Side chain by side chain: a minibinder for KhpA

The starting design was a 70-residue minibinder that laid its first and third helices against a helical face of KhpA, an RNA-binding protein from the Microgenomates group.

Target sequence: MKEFINYLVSLIVDNPQDVEVSERILDEKSIQYIISANEKDIGKIIGKGGKIIQAIRNIVKVLAVKHDKQVRIEVA

Starting binder: SKEREKRLSKALAKMVKVFVRNELGLPVDVENEEETAEDVFAKIEGMKGMKSKPAQIAVKVAEATRKIFQ

Folding the sequences together gives this model.
Amino acid sequence: MKEFINYLVSLIVDNPQDVEVSERILDEKSIQYIISANEKDIGKIIGKGGKIIQAIRNIVKVLAVKHDKQVRIEVA
Amino acid sequence: SKEREKRLSKALAKMVKVFVRNELGLPVDVENEEETAEDVFAKIEGMKGMKSKPAQIAVKVAEATRKIFQ
């Protein structure tokens, strides 16, 4: 999952080399992912009205349901 | 169950269509509920012959999303 999120974000930013995704296991069914990137790219990840980050969350949440996990996705 | 997997796959395909239309500006019919997930991914991945950068990104997103779901 972490690698997949990194790949998605890297496709939409200008500085893919600066993309980092950290994974924090909260409990046996809950995982938090924190996305960091170049300061100039954060607005691209969030998108107008938060539409981009919400689209990423929606895709990742469907994948998480398949594996019986709950996920939280934050932008640093 | 296979029915649950089909519903999740269809939801995933819809989320990818929404991303492709809204962020990449490509002409996809988000409201068509009759398409199977396989049909949706095949159509988006079929854009690989288009030279535009949005179409190339759409293909990569669809391919990666489909592979990780499987």

Helix 1 ran along target residues I52, N58, I59, V62, L63, V65 and K66. Helix 3 covered the target's F4, Y7, L8 and L11 and ended at its L63 and K66. Every structure and verdict here came from prediction, with nothing measured. Each step mutated the current lead, meaning the best binder up to that point.

Step 1 made I57W+K60L in helix 3, where I57 touched target L11 and K60 lay against target Y7 and L11. The pair was computed to be unfavorable and was dropped. No reliable binding pose emerged, so there were no contacts to explain why.

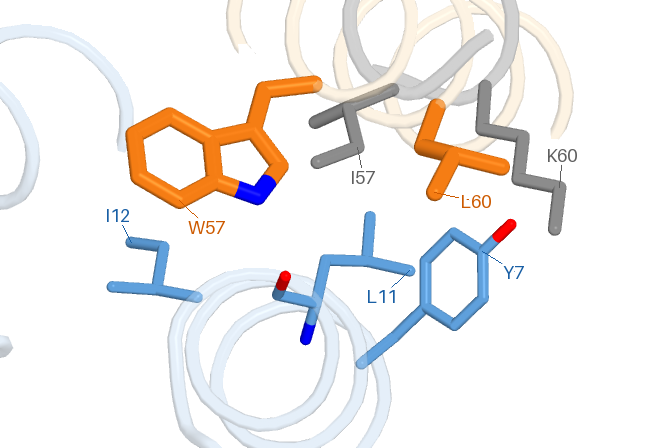
I57W+K60L near target Y7, L11 and I12, with old side chains in gray, new ones in orange and target residues in blue. Dashes in these pictures mark polar contacts in a single prediction; only those that persist from model to model count as bonds in the text.

Step 2 tried I68A+F69W at the end of that helix. I68 touched target F4 and L63, while F69 rested on target L63 and K66, with a backbone hydrogen bond to the latter. Computed to be strongly favorable, this became the current lead. Both positions kept their contacts, and A68 added a backbone hydrogen bond to target H67. Binder A11 reached target V62, while binder E5 lost a salt bridge to target K66. A small residue beside a large one may have let the helix settle better, but neither mutation could be credited alone.

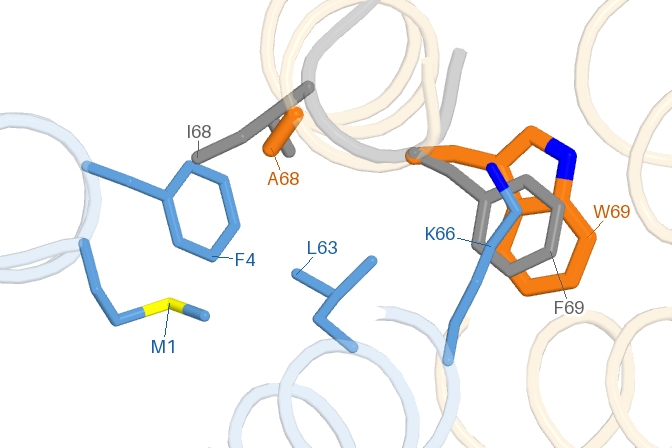
I68A+F69W with target M1, F4, L63 and K66.

Step 3, M15Q, replaced a helix 1 methionine lying against target N58 and I59. The mutation was computed to be favorable and was kept. Glutamine held both contacts and formed a hydrogen bond to N58. Similar in length to methionine but tipped with an amide, it probably suited this half-polar, half-greasy spot better.

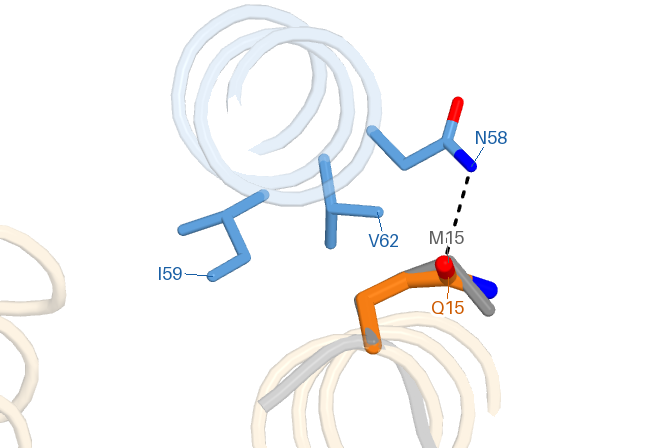
M15Q beside target N58, I59 and V62.

Step 4 changed both ends of helix 1 with R4I+E23I. R4 made a salt bridge to target D68 and a hydrogen bond to the backbone of target V65, while E23 touched target I12 and I52. The computed effect was favorable, and both mutations joined the current lead. I4 had no lasting contact with the target, whereas I23 sat against target I52 and A55. Replacing a charge on that nonpolar patch plausibly outweighed the loss of the arginine's bonds, though the two changes were not separated.

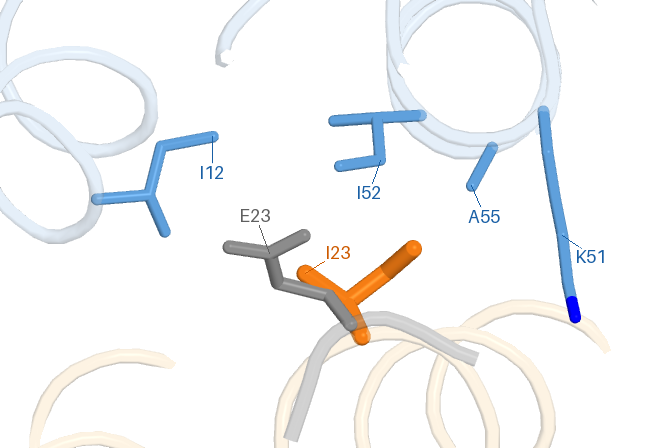
E23I among target I12, K51, I52 and A55.

Step 5 was Q70L, at the binder's terminal residue, which only grazed target K66 and H67. It was computed to be about neutral and was not kept. Leucine made equally little contact, suggesting that the position was too peripheral to matter much.

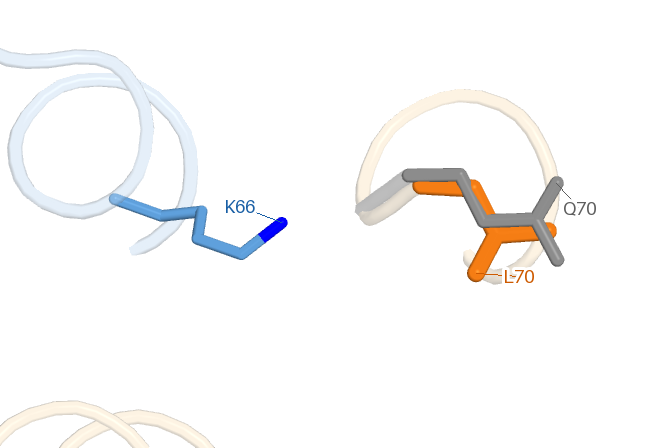
Q70L near target K66.

In step 6, N22V altered a helix 1 asparagine that just brushed target K51. The prediction was unfavorable, so N22 stayed. Binder V22 and F19 now met target I52, and binder L12 and V16 met target I59. However, binder I23 lost target I52 and A55, and binder A11 lost target V62. The helix seemed to have traded useful contacts for less useful ones.

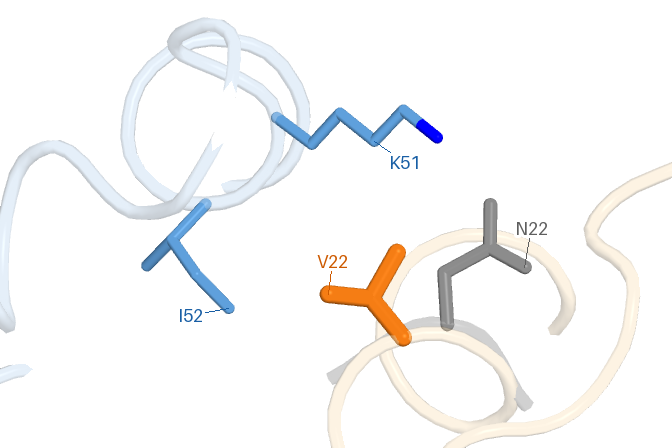
N22V with target K51 and I52.

Step 7 combined V16W+T65V. V16 in helix 1 had marginal contact with target I59, and T65 in helix 3 leaned on target F4. This pair was computed to be unfavorable and was discarded. The new residues made much the same contacts, while binder I23 came away from target A55. The tryptophan may have added bulk without filling anything, though the valine could also have been responsible.

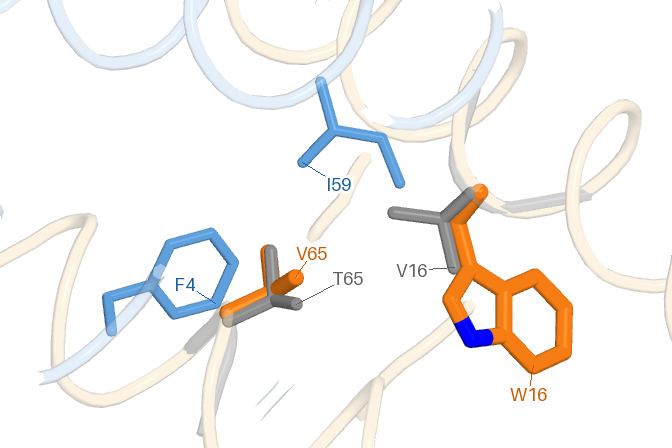
V16W+T65V with target I59 and F4.

Step 8 introduced V61I+W69E in helix 3, where V61 touched target L8 and W69 covered target L63 and K66. An unfavorable computed result left the current lead in place. I61 still touched target L8. E69 formed a salt bridge with K66 but gave up L63 and the backbone hydrogen bond. Elsewhere, binder V16 and F19 gained contacts as I23 and K60 lost some. One reading was that a charge pair could not replace aromatic packing.

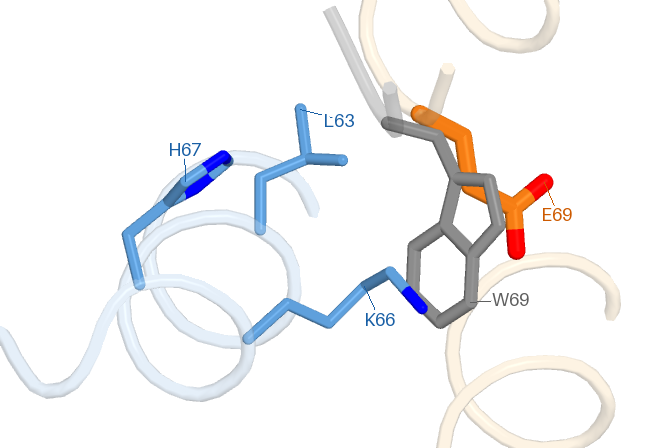
W69E beside target L63, K66 and H67.

Step 9, L8W, enlarged the binder's helix 1 leucine that lay on target V65 and K66. It was computed to be unfavorable and was set aside. Tryptophan retained only V65, perhaps because its rigid rings could not follow the surface as leucine did.

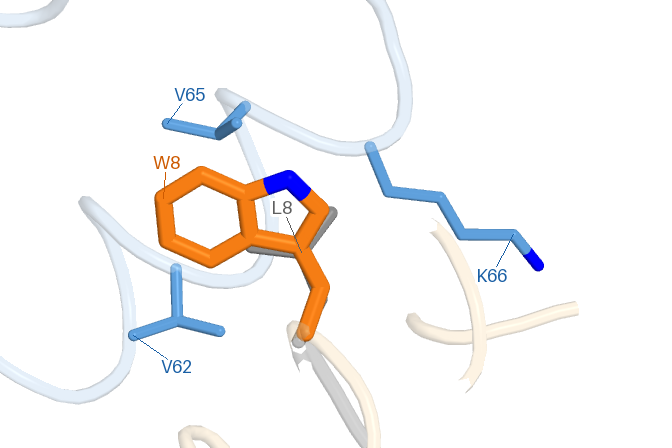
Binder L8W with target V62, V65 and K66.

Step 10 tested K60L alone, replacing the lysine against target Y7 and L11. The computation showed essentially no change, and lysine remained. Leucine kept L11 and lost Y7, so the charge appeared dispensable. This also made I57W the likelier problem in step 1, although the surrounding design had changed since then.

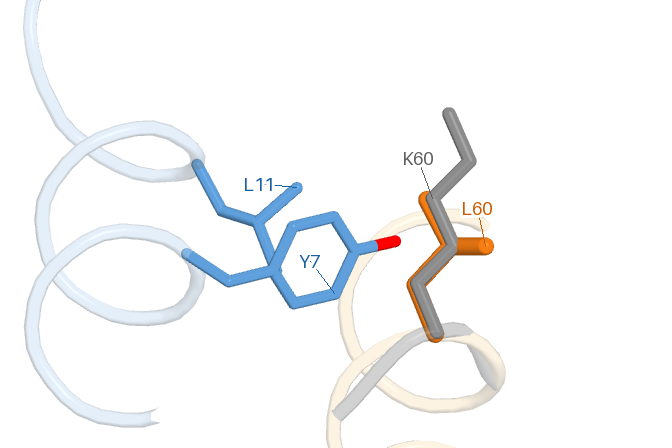
K60L next to target Y7 and L11.

Step 11 trimmed two side chains with I23V+W69F. I23 touched target I52 and A55, and W69 touched target L63 and K66. The pair was computed to be roughly neutral and was not adopted. V23 met target I12 and I52, F69 preserved the tryptophan's contacts, and binder E5 regained its salt bridge to target K66. Both sites seemed to tolerate a smaller residue of similar chemistry.

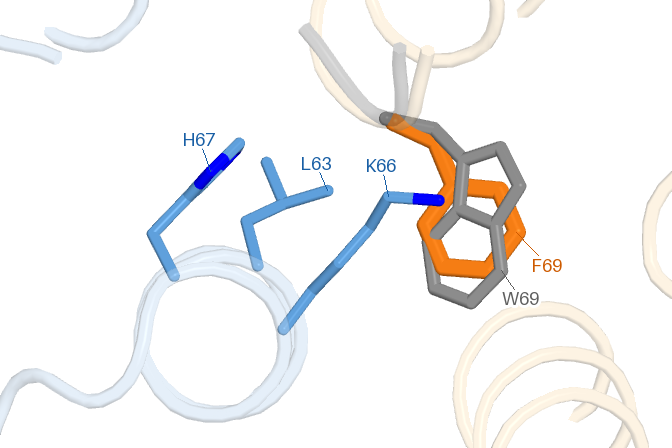
W69F with target L63, K66 and H67.

Step 12 made L8F, again replacing the binder leucine on target V65 and K66. This was computed to be strongly unfavorable, and leucine stayed. Phenylalanine held only V65. Although binder E5 paired with target K66, binder A11 left target V62 and binder A68 lost its hydrogen bond to target H67. Since the larger tryptophan had cost less, shape probably mattered more than size alone.

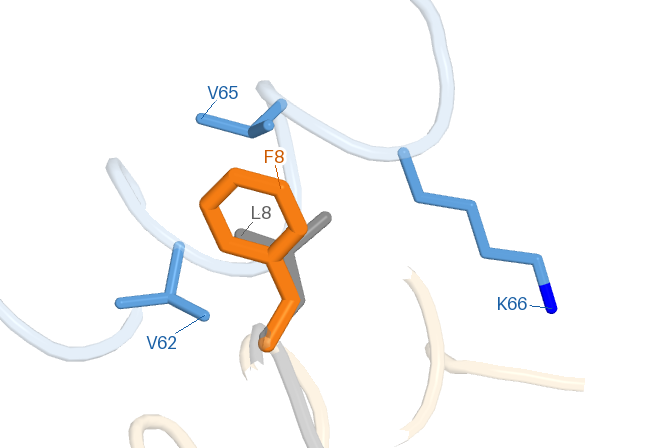
Binder L8F beside target V62, V65 and K66.

Step 13 brought in Q15W+A64L. Q15 touched target I59 and hydrogen-bonded to target N58, while A64 in helix 3 sat against target F4 and Y7. The computed outcome was very unfavorable, and neither mutation was kept. Both new residues had the same neighbors, but the hydrogen bond vanished, binder I23 lost target A55, and binder K60 lost target L11. The missing bond and crowding by larger side chains could both have contributed.

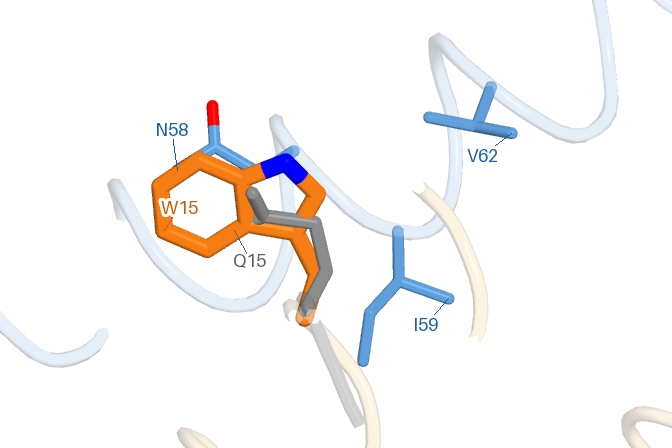
Q15W with target N58, I59 and V62.

Step 14, A64W+Q70N, changed that same alanine on target F4 and Y7, along with the terminal glutamine skimming target K66 and H67. It was computed to be unfavorable and was dropped. W64 kept both aromatic neighbors and also reached target E3, while N70 stayed peripheral. The contacts did not explain the decline, though a tight space at position 64 would fit both this step and the preceding one.

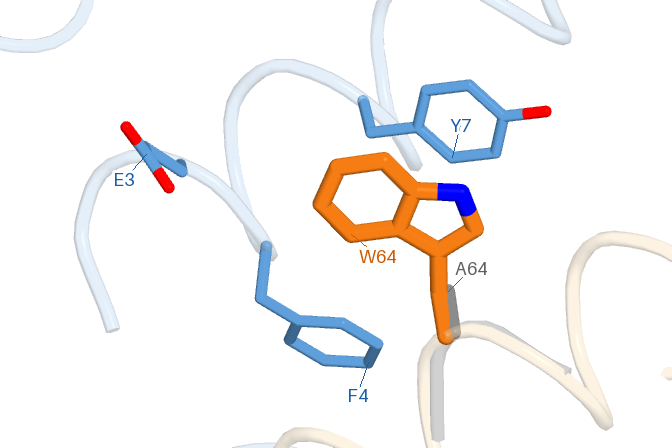
A64W against target E3, F4 and Y7.

Step 15 made I23E+W69Q, replacing the isoleucine on target I52 and A55 and the tryptophan on target L63 and K66. Computed to be strongly unfavorable, it left the current lead unchanged. The binder could no longer be placed with confidence. Putting polar groups on two largely nonpolar patches at once was a likely cause.

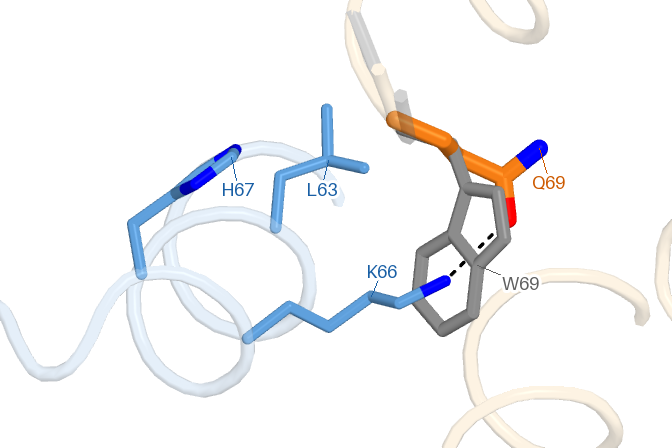
W69Q near target L63, K66 and H67.

Step 16 tried F19I+K60V. F19 in helix 1 spanned the target's L8 and I59, and K60 lay along target Y7 and L11. The pair was computed to be highly unfavorable and was rejected. V60 kept the lysine's partners, but I19 shifted to target I12 and A55. Binder A11 and I23 lost target V62 and A55 respectively, while binder E5 regained its salt bridge. With leucine tolerated at position 60, losing the phenylalanine's reach was the likelier explanation, though F19I was never tested alone.

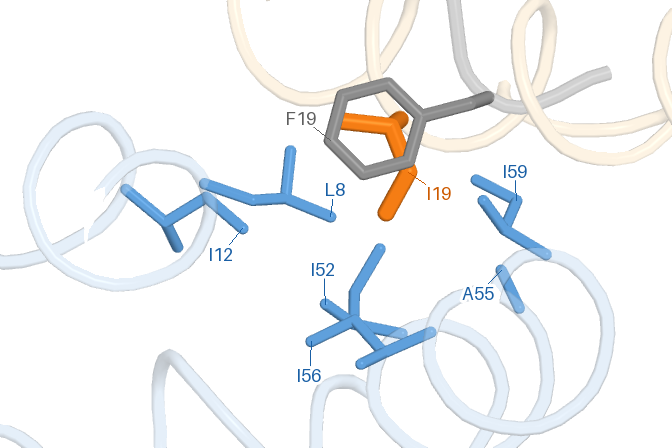
F19I among target L8, I12, I52, A55, I56 and I59.

The best design overall was the one from step 4, carrying R4I+M15Q+E23I+I68A+F69W. It was computed to be far more favorable than the start, with a confidently predicted interface.

Final binder: SKEIEKRLSKALAKQVKVFVRNILGLPVDVENEEETAEDVFAKIEGMKGMKSKPAQIAVKVAEATRKAWQ

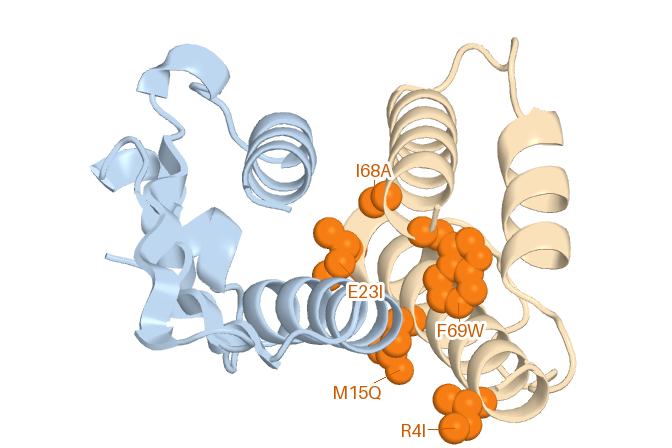
The final complex, with the target in pale blue, the binder in pale orange and side chains that differ from the start as orange spheres.

Against KhpA, the predictions favored a mostly nonpolar two-helix face with a well-placed polar partner. On binder helix 1, that meant L8, A11 and L12 along the target's V62 to K66 stretch, glutamine at 15 to hydrogen-bond with target N58, phenylalanine at 19 between target L8 and I59, and a branched nonpolar residue at 23 on target I52. On binder helix 3, they favored I57 and V61 on target L11 and L8, compact residues at 64, 65 and 68 around target F4, and an aromatic ring at 69 over target L63 and K66. Binder positions 60 and 70 looked more forgiving.

The predictions argued against aromatic rings at binder position 8 and valine at 22. With less certainty, because the mutations came in pairs, they also disfavored added bulk at 15, 16, 57 and 64, removing the ring at 19, and polar side chains at 23 and 69.